Designing a minibinder against a folate pathway diphosphokinase

How can a small protein cover exposed nonpolar side chains while accommodating the charged groups beside them? The site considered here mixes phenylalanine, leucine and proline with arginine and glutamate. It belongs to 2-amino-4-hydroxy-6-hydroxymethyldihydropteridine diphosphokinase from Chloroflexota. Nothing here is measured: every structure and every effect on binding is computed.

Target sequence, possibly one domain of the protein: MADSDLSLELPTVYLGLGSNLGDRMGSLTMALERLSQRATIREVSSVYETEPLGFKEQPLFLNAVVAATTELRPFELLRFIKQIESDLGRKAGFRNAPRPIDIDILFYGELVTQTPGLTIPHPGVAERAFVLVPLVEIAPEFVHPLSQRKVVDLLAEVDGLGGVRGVGGLSLKGTIN

Starting binder, 68 residues: RERRRDMSPDQFRAFMELFVAEVPTDNPKEIREFTPLFIDILREYVKPEDQAILLAEYRRRVAEKAAR

Modelled complex:
């Protein structure tokens, strides 16, 4: 049927970026640059300042969402992300310590999987304003593959919008030259 | 943190097959970079007494794939 076309079509992956430590905007910028080494960046949301989940004594987060395509398979993408987090994070941090950058796989095309170490779609997407606001900015018509609902409709039902505030843009550093 | 369920060795071997299929074995650097990720998952889901044998199986499967 469409065998050769399928080999050329890469799924769109959606990645959540977050930082609540140090130079937060710098960390998001460096993460985006590192991601571009193995993924083609298609869309980048605005940056939002957001209230932390759970433990309220943490500093405020900066969050963004990125749409990209990549030849990396799901565990390859996870490994790549973990390397970026390690390169940008503190070496001596304890478990649960704040980190300069968190990168989450929100979606990997229409894939639905729950394996050790990897759950896609990310289980918090439908319930977190700090994910849905930037996601809807760049992909309002994207259909959540498990619920079969558009992300714009999920945003309409989400709590916590009052804790999400736009604060700037994020772009690949090298592209302006 | 949440408690993790302990997988039996046989359940984990099924996952290991899927994981090894994604390891890019044409470059020894890539093989080395995948091992810490596998170890983190192994430690989270498998009882300590079963971890060493499953890690040895992982290394063997990766080596066999690389030799093809």

On the target, Phe75, Glu76, Leu78 and Arg79 lie in a helix, Thr115 lies in a strand, and Arg73, Pro116 and Gly117 lie in loops. The binder faces them mainly with its first two helices and the connecting loop. All swaps are in the binder, and each mutant is built on and compared with the baseline, the best design so far.

1. Can the F15Y/E33L mutant out-bind the baseline? Prediction: no, it falls far short. Binder Phe15, in helix 1, rests against target Phe75, Thr115 and Pro116, while binder Glu33, in helix 2, forms a salt bridge with target Arg79. The mutant cannot be placed reliably on the target. Tyrosine may push a hydroxyl into a largely nonpolar contact, and leucine cannot pair with arginine, but the two effects cannot be separated.

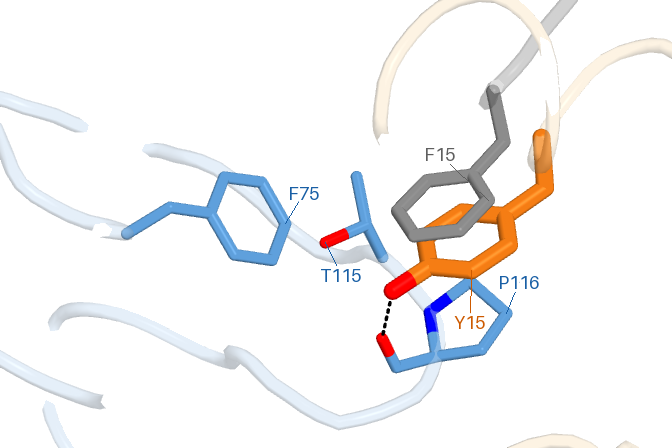
F15Y beside target Phe75, Thr115 and Pro116, with the old side chain gray, the new one orange and target residues blue. Throughout, dashed lines are the polar contacts of just the one model drawn; only those that persist from model to model count as bonds in the text.

2. Is R1V/F19H/E22G likely to harm binding? Prediction: yes, severely. Binder Arg1 has no lasting contact, but Phe19 in helix 1 lies against target Phe75. Binder Glu22, in the connecting loop, touches target Arg73 and Phe75 and hydrogen-bonds to the backbone of Phe75 and Glu76. No dependable complex emerges, plausibly because histidine makes the cover over Phe75 more polar and glycine removes a hydrogen-bonding side chain.

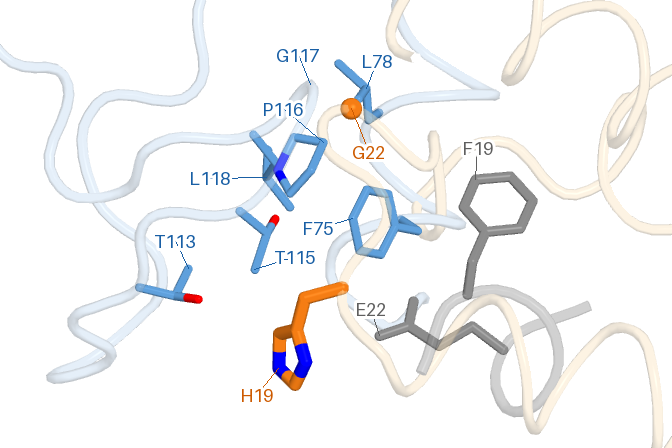
E22G and F19H, laid onto the earlier design's pose, near target Phe75, Leu78, Thr115 and Pro116.

3. In which direction does M7A/E17K/R68Q shift affinity? Prediction: downward, and the binding arrangement becomes uncertain. Only binder Met7, in the loop before helix 1, touches the target, at Pro116. Alanine shortens that side chain, while the swaps at Glu17 in helix 1 and Arg68 at the chain's end alter charges away from the interface. Any of these could contribute.

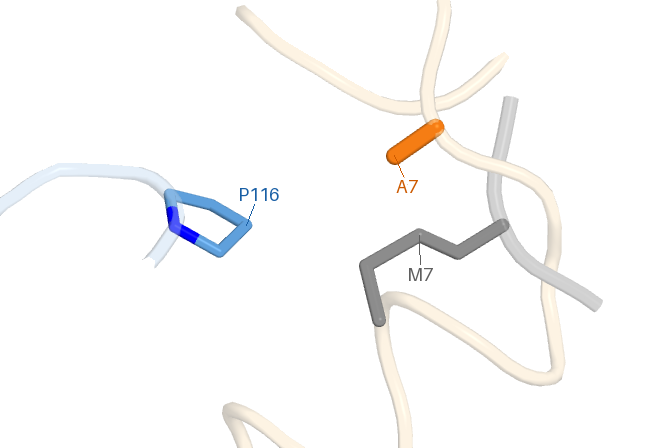
M7A beside target Pro116.

4. Is the R1Q/M7A mutant a weaker or stronger partner? Prediction: apparently neither, so the baseline stays. Position 1 still has no lasting contact. Binder Ala7 loses touch with target Pro116, but binder Phe12 now meets that proline, perhaps compensating. Binder Phe34 also loses its contact with target Phe75. Met7 thus seems dispensable, which shifts suspicion in mutant 3 toward E17K, R68Q or the combination.

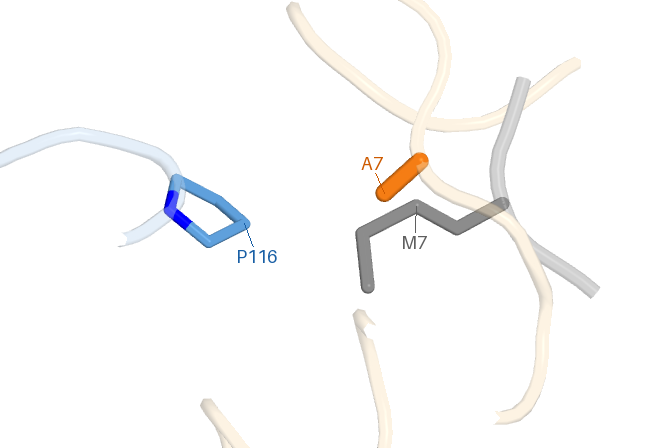
M7A and target Pro116 in the R1Q/M7A mutant.

5. Can F34Q/L37Q improve on the baseline? Prediction: no, it falls far short, with no trustworthy placement. In helix 2, binder Phe34 lies against target Phe75, Glu76 and Arg79, and binder Leu37 against target Leu78 and Arg79. Nonpolar side chains suit these neighbors, including the hydrocarbon stem of arginine. Glutamines probably cover them poorly, since burying an amide is costly unless it finds hydrogen-bond partners.

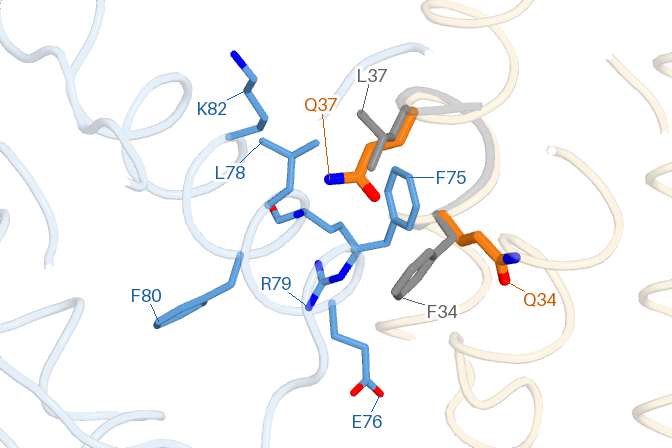
F34Q and L37Q, laid onto the earlier design's pose, near target Phe75, Glu76, Leu78 and Arg79.

6. Is P36E/I41F likely to be harmful? Prediction: yes, and the model no longer settles on a bound position. Both swaps are in helix 2, where binder Pro36 makes no regular target contact and Ile41 fits against target Pro116 and Gly117. A phenyl ring may be too bulky there, although replacing proline could also reshape the helix.

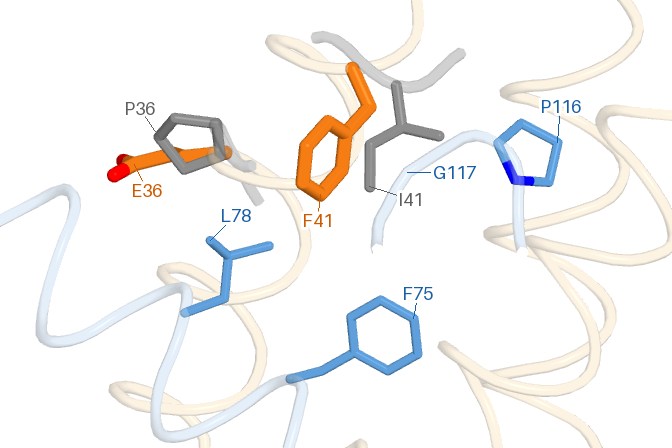
I41F and P36E with target Phe75, Leu78, Pro116 and Gly117.

7. Which way does A21F/E33Q move affinity? Prediction: sharply downward, leaving the complex ill-defined. Binder Ala21, at the end of helix 1, hydrogen-bonds through its backbone to target Arg73. Phenylalanine has the same backbone groups, but its ring could crowd that approach. Glutamine at binder position 33 removes the charge that pairs with target Arg79. This mutant alone cannot tell us which matters.

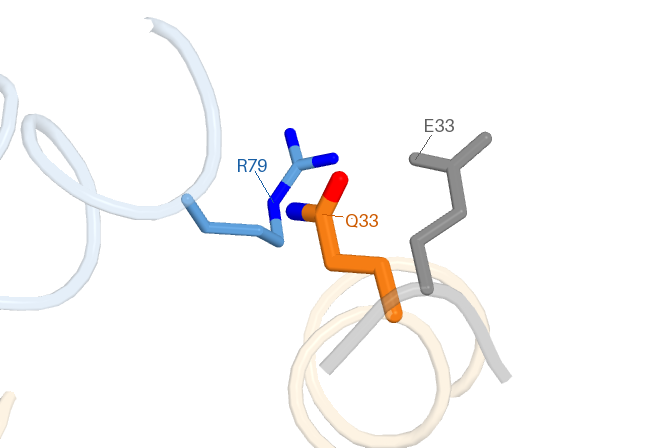
E33Q, laid onto the earlier design's pose, beside target Arg79.

8. Does E22F/E30K make a weaker or stronger partner? Prediction: much weaker, it appears, with no reliable fit. Phenylalanine cannot reproduce the hydrogen bonds from binder Glu22 to the backbone of target Phe75 and Glu76. In helix 2, binder Glu30 forms a salt bridge with target Arg79, and lysine would replace that attraction with repulsion. Either change could be costly.

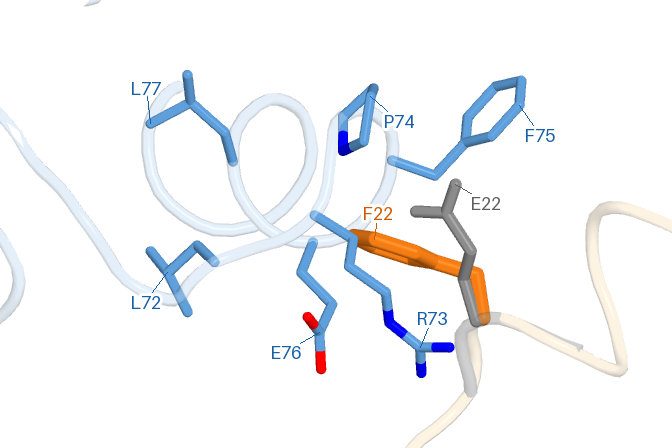
E22F, laid onto the earlier design's pose, near target Arg73, Pro74, Phe75 and Glu76.

9. Can the A21G/Y45M mutant out-bind the baseline? Prediction: no, it trails far behind and finds no convincing placement. Glycine may loosen the binder helix end whose backbone meets target Arg73. Binder Tyr45, in helix 2, lies against target Pro116. Aromatic faces pair well with proline rings, and flexible methionine may be a poor substitute.

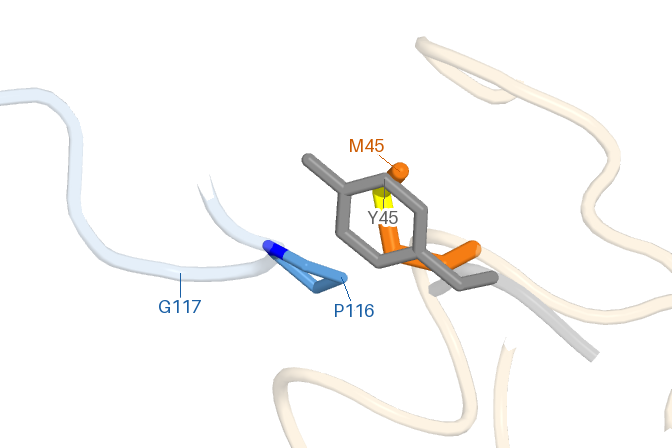
Y45M near target Pro116 and Gly117.

10. Is R1T/F34W/L37Y likely to hurt binding? Prediction: yes, and how the mutant would sit is unclear. Binder Arg1 lies outside the interface, whereas Phe34 and Leu37 cover the target helix from Phe75 to Arg79. Both replacements there are larger and add a polar group. Together with mutant 5, this suggests that the pair needs the right shape as well as nonpolar character.

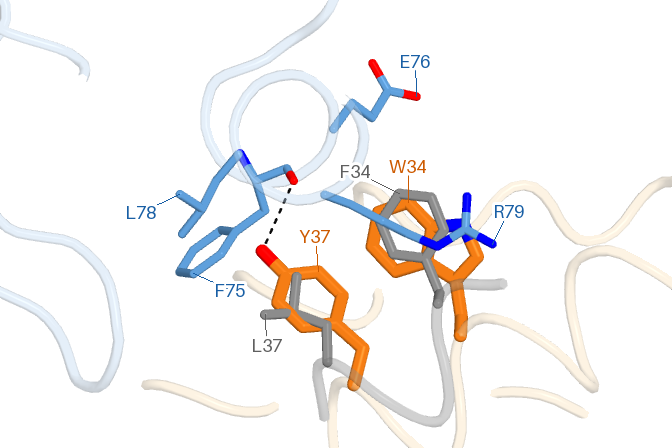
F34W and L37Y with target Phe75, Glu76, Leu78 and Arg79.

11. In which direction does E22H/Y45M shift affinity? Prediction: steeply downward, without a well-defined complex. Histidine lacks the carboxylate that binder Glu22 offers to the backbone of target Phe75 and Glu76, and methionine again removes the binder ring facing target Pro116. Both Met45 mutants fare badly, but each carries another suspect swap.

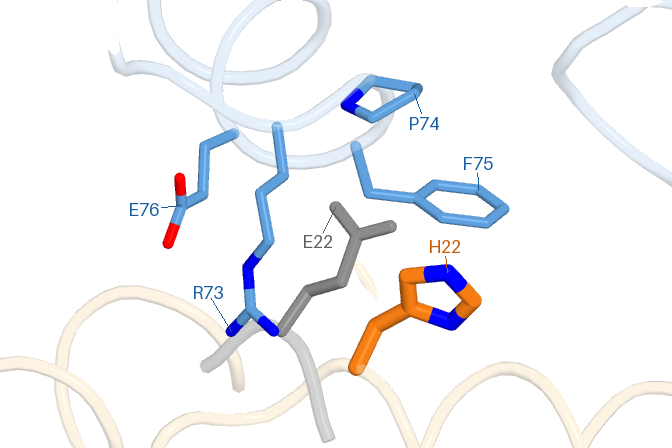
E22H near target Arg73, Pro74, Phe75 and Glu76.

12. Is the D6N/E22D/Y45W mutant a weaker or stronger partner? Prediction: stronger, it appears, and it becomes the baseline. Binder position 6, in the opening loop, stays clear of the target. Binder Asp22 still touches target Arg73 and Phe75 and hydrogen-bonds to the Phe75 backbone, though the hydrogen bonds to Arg73 and Glu76 are gone. Binder Trp45 keeps the contact with target Pro116. The broader ring may cover the proline better, or the shorter acid may fit more easily, but no swap is tested alone.

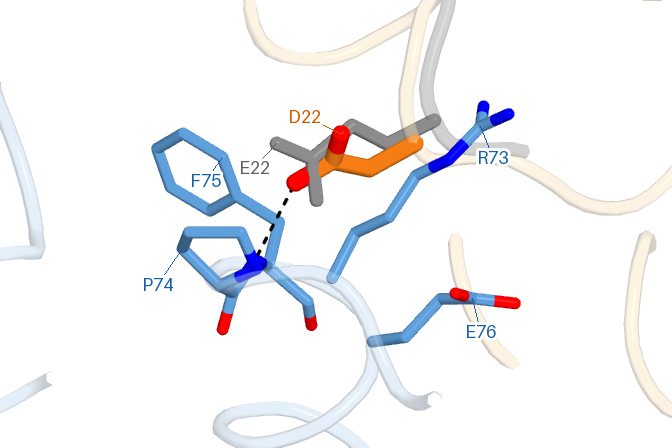
E22D beside target Arg73, Pro74, Phe75 and Glu76.

13. Can R3S/L18V/F19L beat the baseline? Prediction: no, it falls far short and cannot be positioned with any certainty. Binder Arg3 has no lasting contact. In helix 1, Leu18 only grazes target Phe75 and Thr115, while Phe19 rests on Phe75. Both become smaller, and valine is less suited to a helix. Mutant 2 also loses Phe19, so a need for this ring is plausible, though unproven.

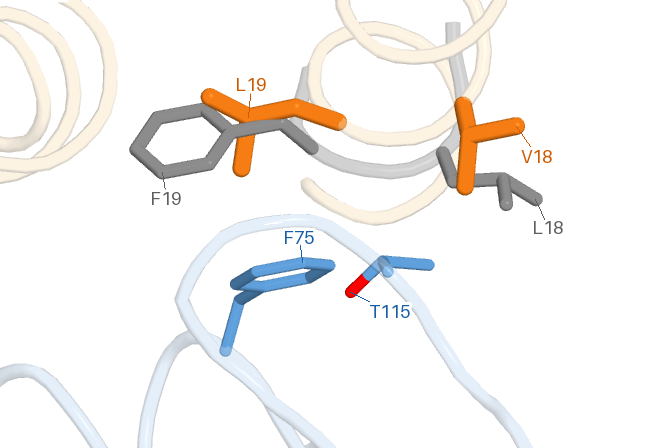
F19L and L18V near target Phe75 and Thr115.

14. Is D10E/I31V/E33Q likely to be harmful? Prediction: no, likely beneficial, and all three swaps carry forward. Binder positions 10 in helix 1 and 31 in helix 2 have no persistent target contact before or after. Binder Gln33 still lies along target Arg79, with a hydrogen bond replacing the salt bridge. A charge therefore seems unnecessary here, making A21F the likelier problem in mutant 7. The contacts do not explain the gain itself.

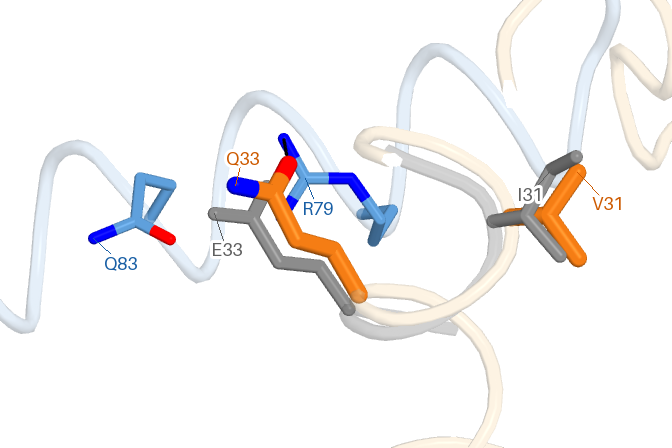
E33Q and I31V with target Arg79 and Gln83.

15. Which way does P9L/D22E/Q33E move affinity? Prediction: downward. Binder Glu22 regains its hydrogen bonds to target Arg73 and Glu76, and binder Glu33 regains the salt bridge to target Arg79, so more polar contacts need not mean a better design. Binder position 9 stays off the target, but losing proline at the start of helix 1 might disturb the fold. The cause remains open.

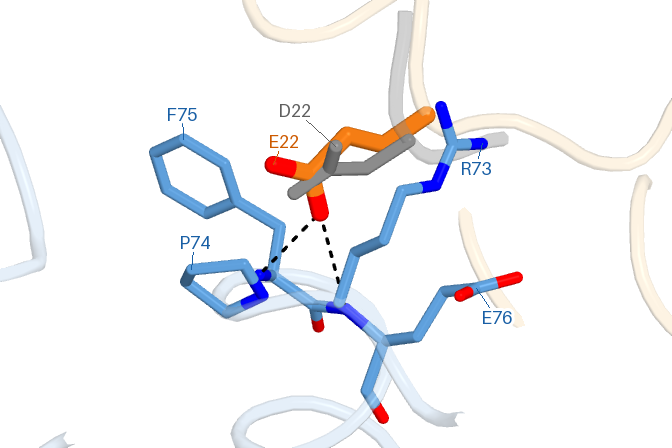
D22E beside target Arg73, Pro74, Phe75 and Glu76.

16. Does Q33E/V46A make a weaker or stronger partner? Prediction: apparently neither, and the baseline is kept. Binder Glu33 again forms the salt bridge with target Arg79, while position 46, in the loop after helix 2, stays out of contact. Unless the swaps cancel, glutamate and glutamine serve about equally well. That points toward P9L or D22E in mutant 15, and toward D10E or I31V in mutant 14.

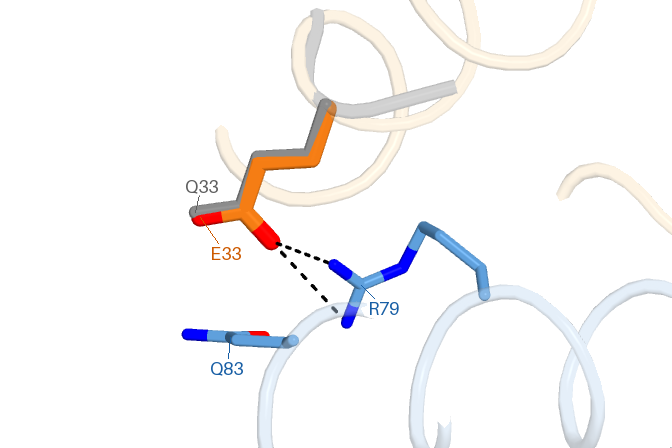
Q33E with target Arg79 and Gln83.

17. Can the V23I/R32A mutant out-bind the baseline? Prediction: yes, it can, and it becomes the new baseline. Neither binder position 23, in the connecting loop, nor position 32, in helix 2, holds a target contact before or after. Isoleucine might steady the loop, and alanine removes a positive charge from a binder facing arginines, but the contacts offer no direct explanation.

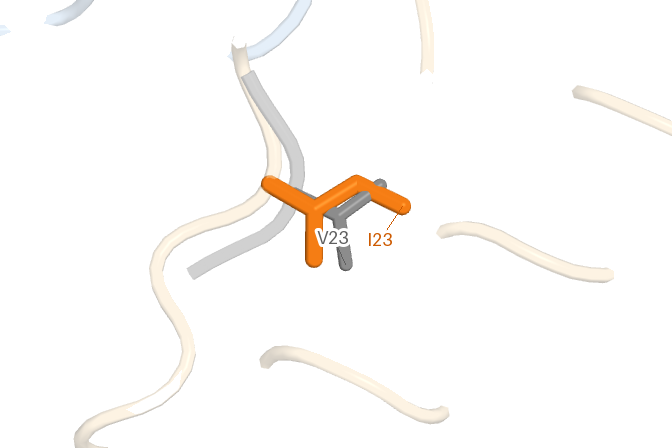
V23I, with no target residue close enough to be drawn.

Mutant 17 is the best design overall. It carries D6N/D10E/E22D/V23I/I31V/R32A/E33Q/Y45W and is predicted to bind far better than the starting binder, with a well-defined modelled interface.

Final sequence: RERRRNMSPEQFRAFMELFVADIPTDNPKEVAQFTPLFIDILREWVKPEDQAILLAEYRRRVAEKAAR

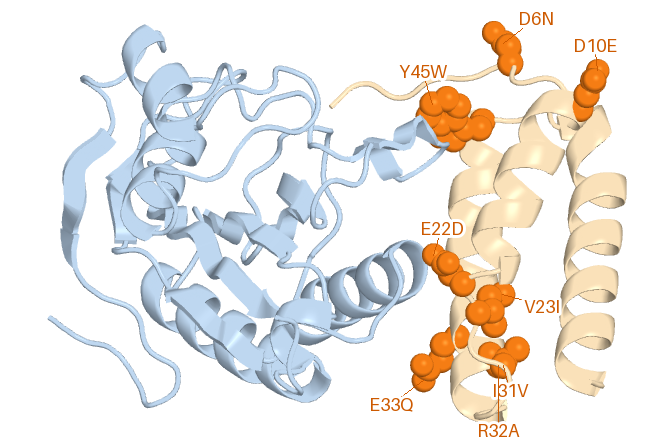
The whole final complex, with the target pale blue, the binder pale orange and the side chains that differ from the start as orange spheres.

What does this target want from a binder? The predictions favor nonpolar cover for target Phe75 and Pro116. Binder Phe15 and Phe19 meet the first, while Phe12, Phe15, Ile41 and Trp45 meet the second, joined by the apparently dispensable Met7. Binder Phe34 and Leu37 cover target Glu76, Leu78 and Arg79, and are best left at their present size and polarity.

Among the polar contacts, the predictions favor a small residue at binder position 21, whose backbone meets target Arg73, and an acid at 22, with aspartate in the best designs, to accept a hydrogen bond from the target Phe75 backbone. Either glutamine or glutamate at 33 suits target Arg79. Binder Glu30 ends up paired with target Arg38, although it also sits near the like charge of target Glu76, just as binder Lys65 sits near target Arg73.

The predictions disfavor mutants that put polar or smaller side chains around target Phe75, add bulk at binder positions 21, 34, 37 or 41, put glycine at 21, or remove the acid at 22 or the ring at 45. Because these swaps always come with others, each warning is an inference. Positions outside the interface also deserve attention, since they appear able to improve predicted binding without touching the target.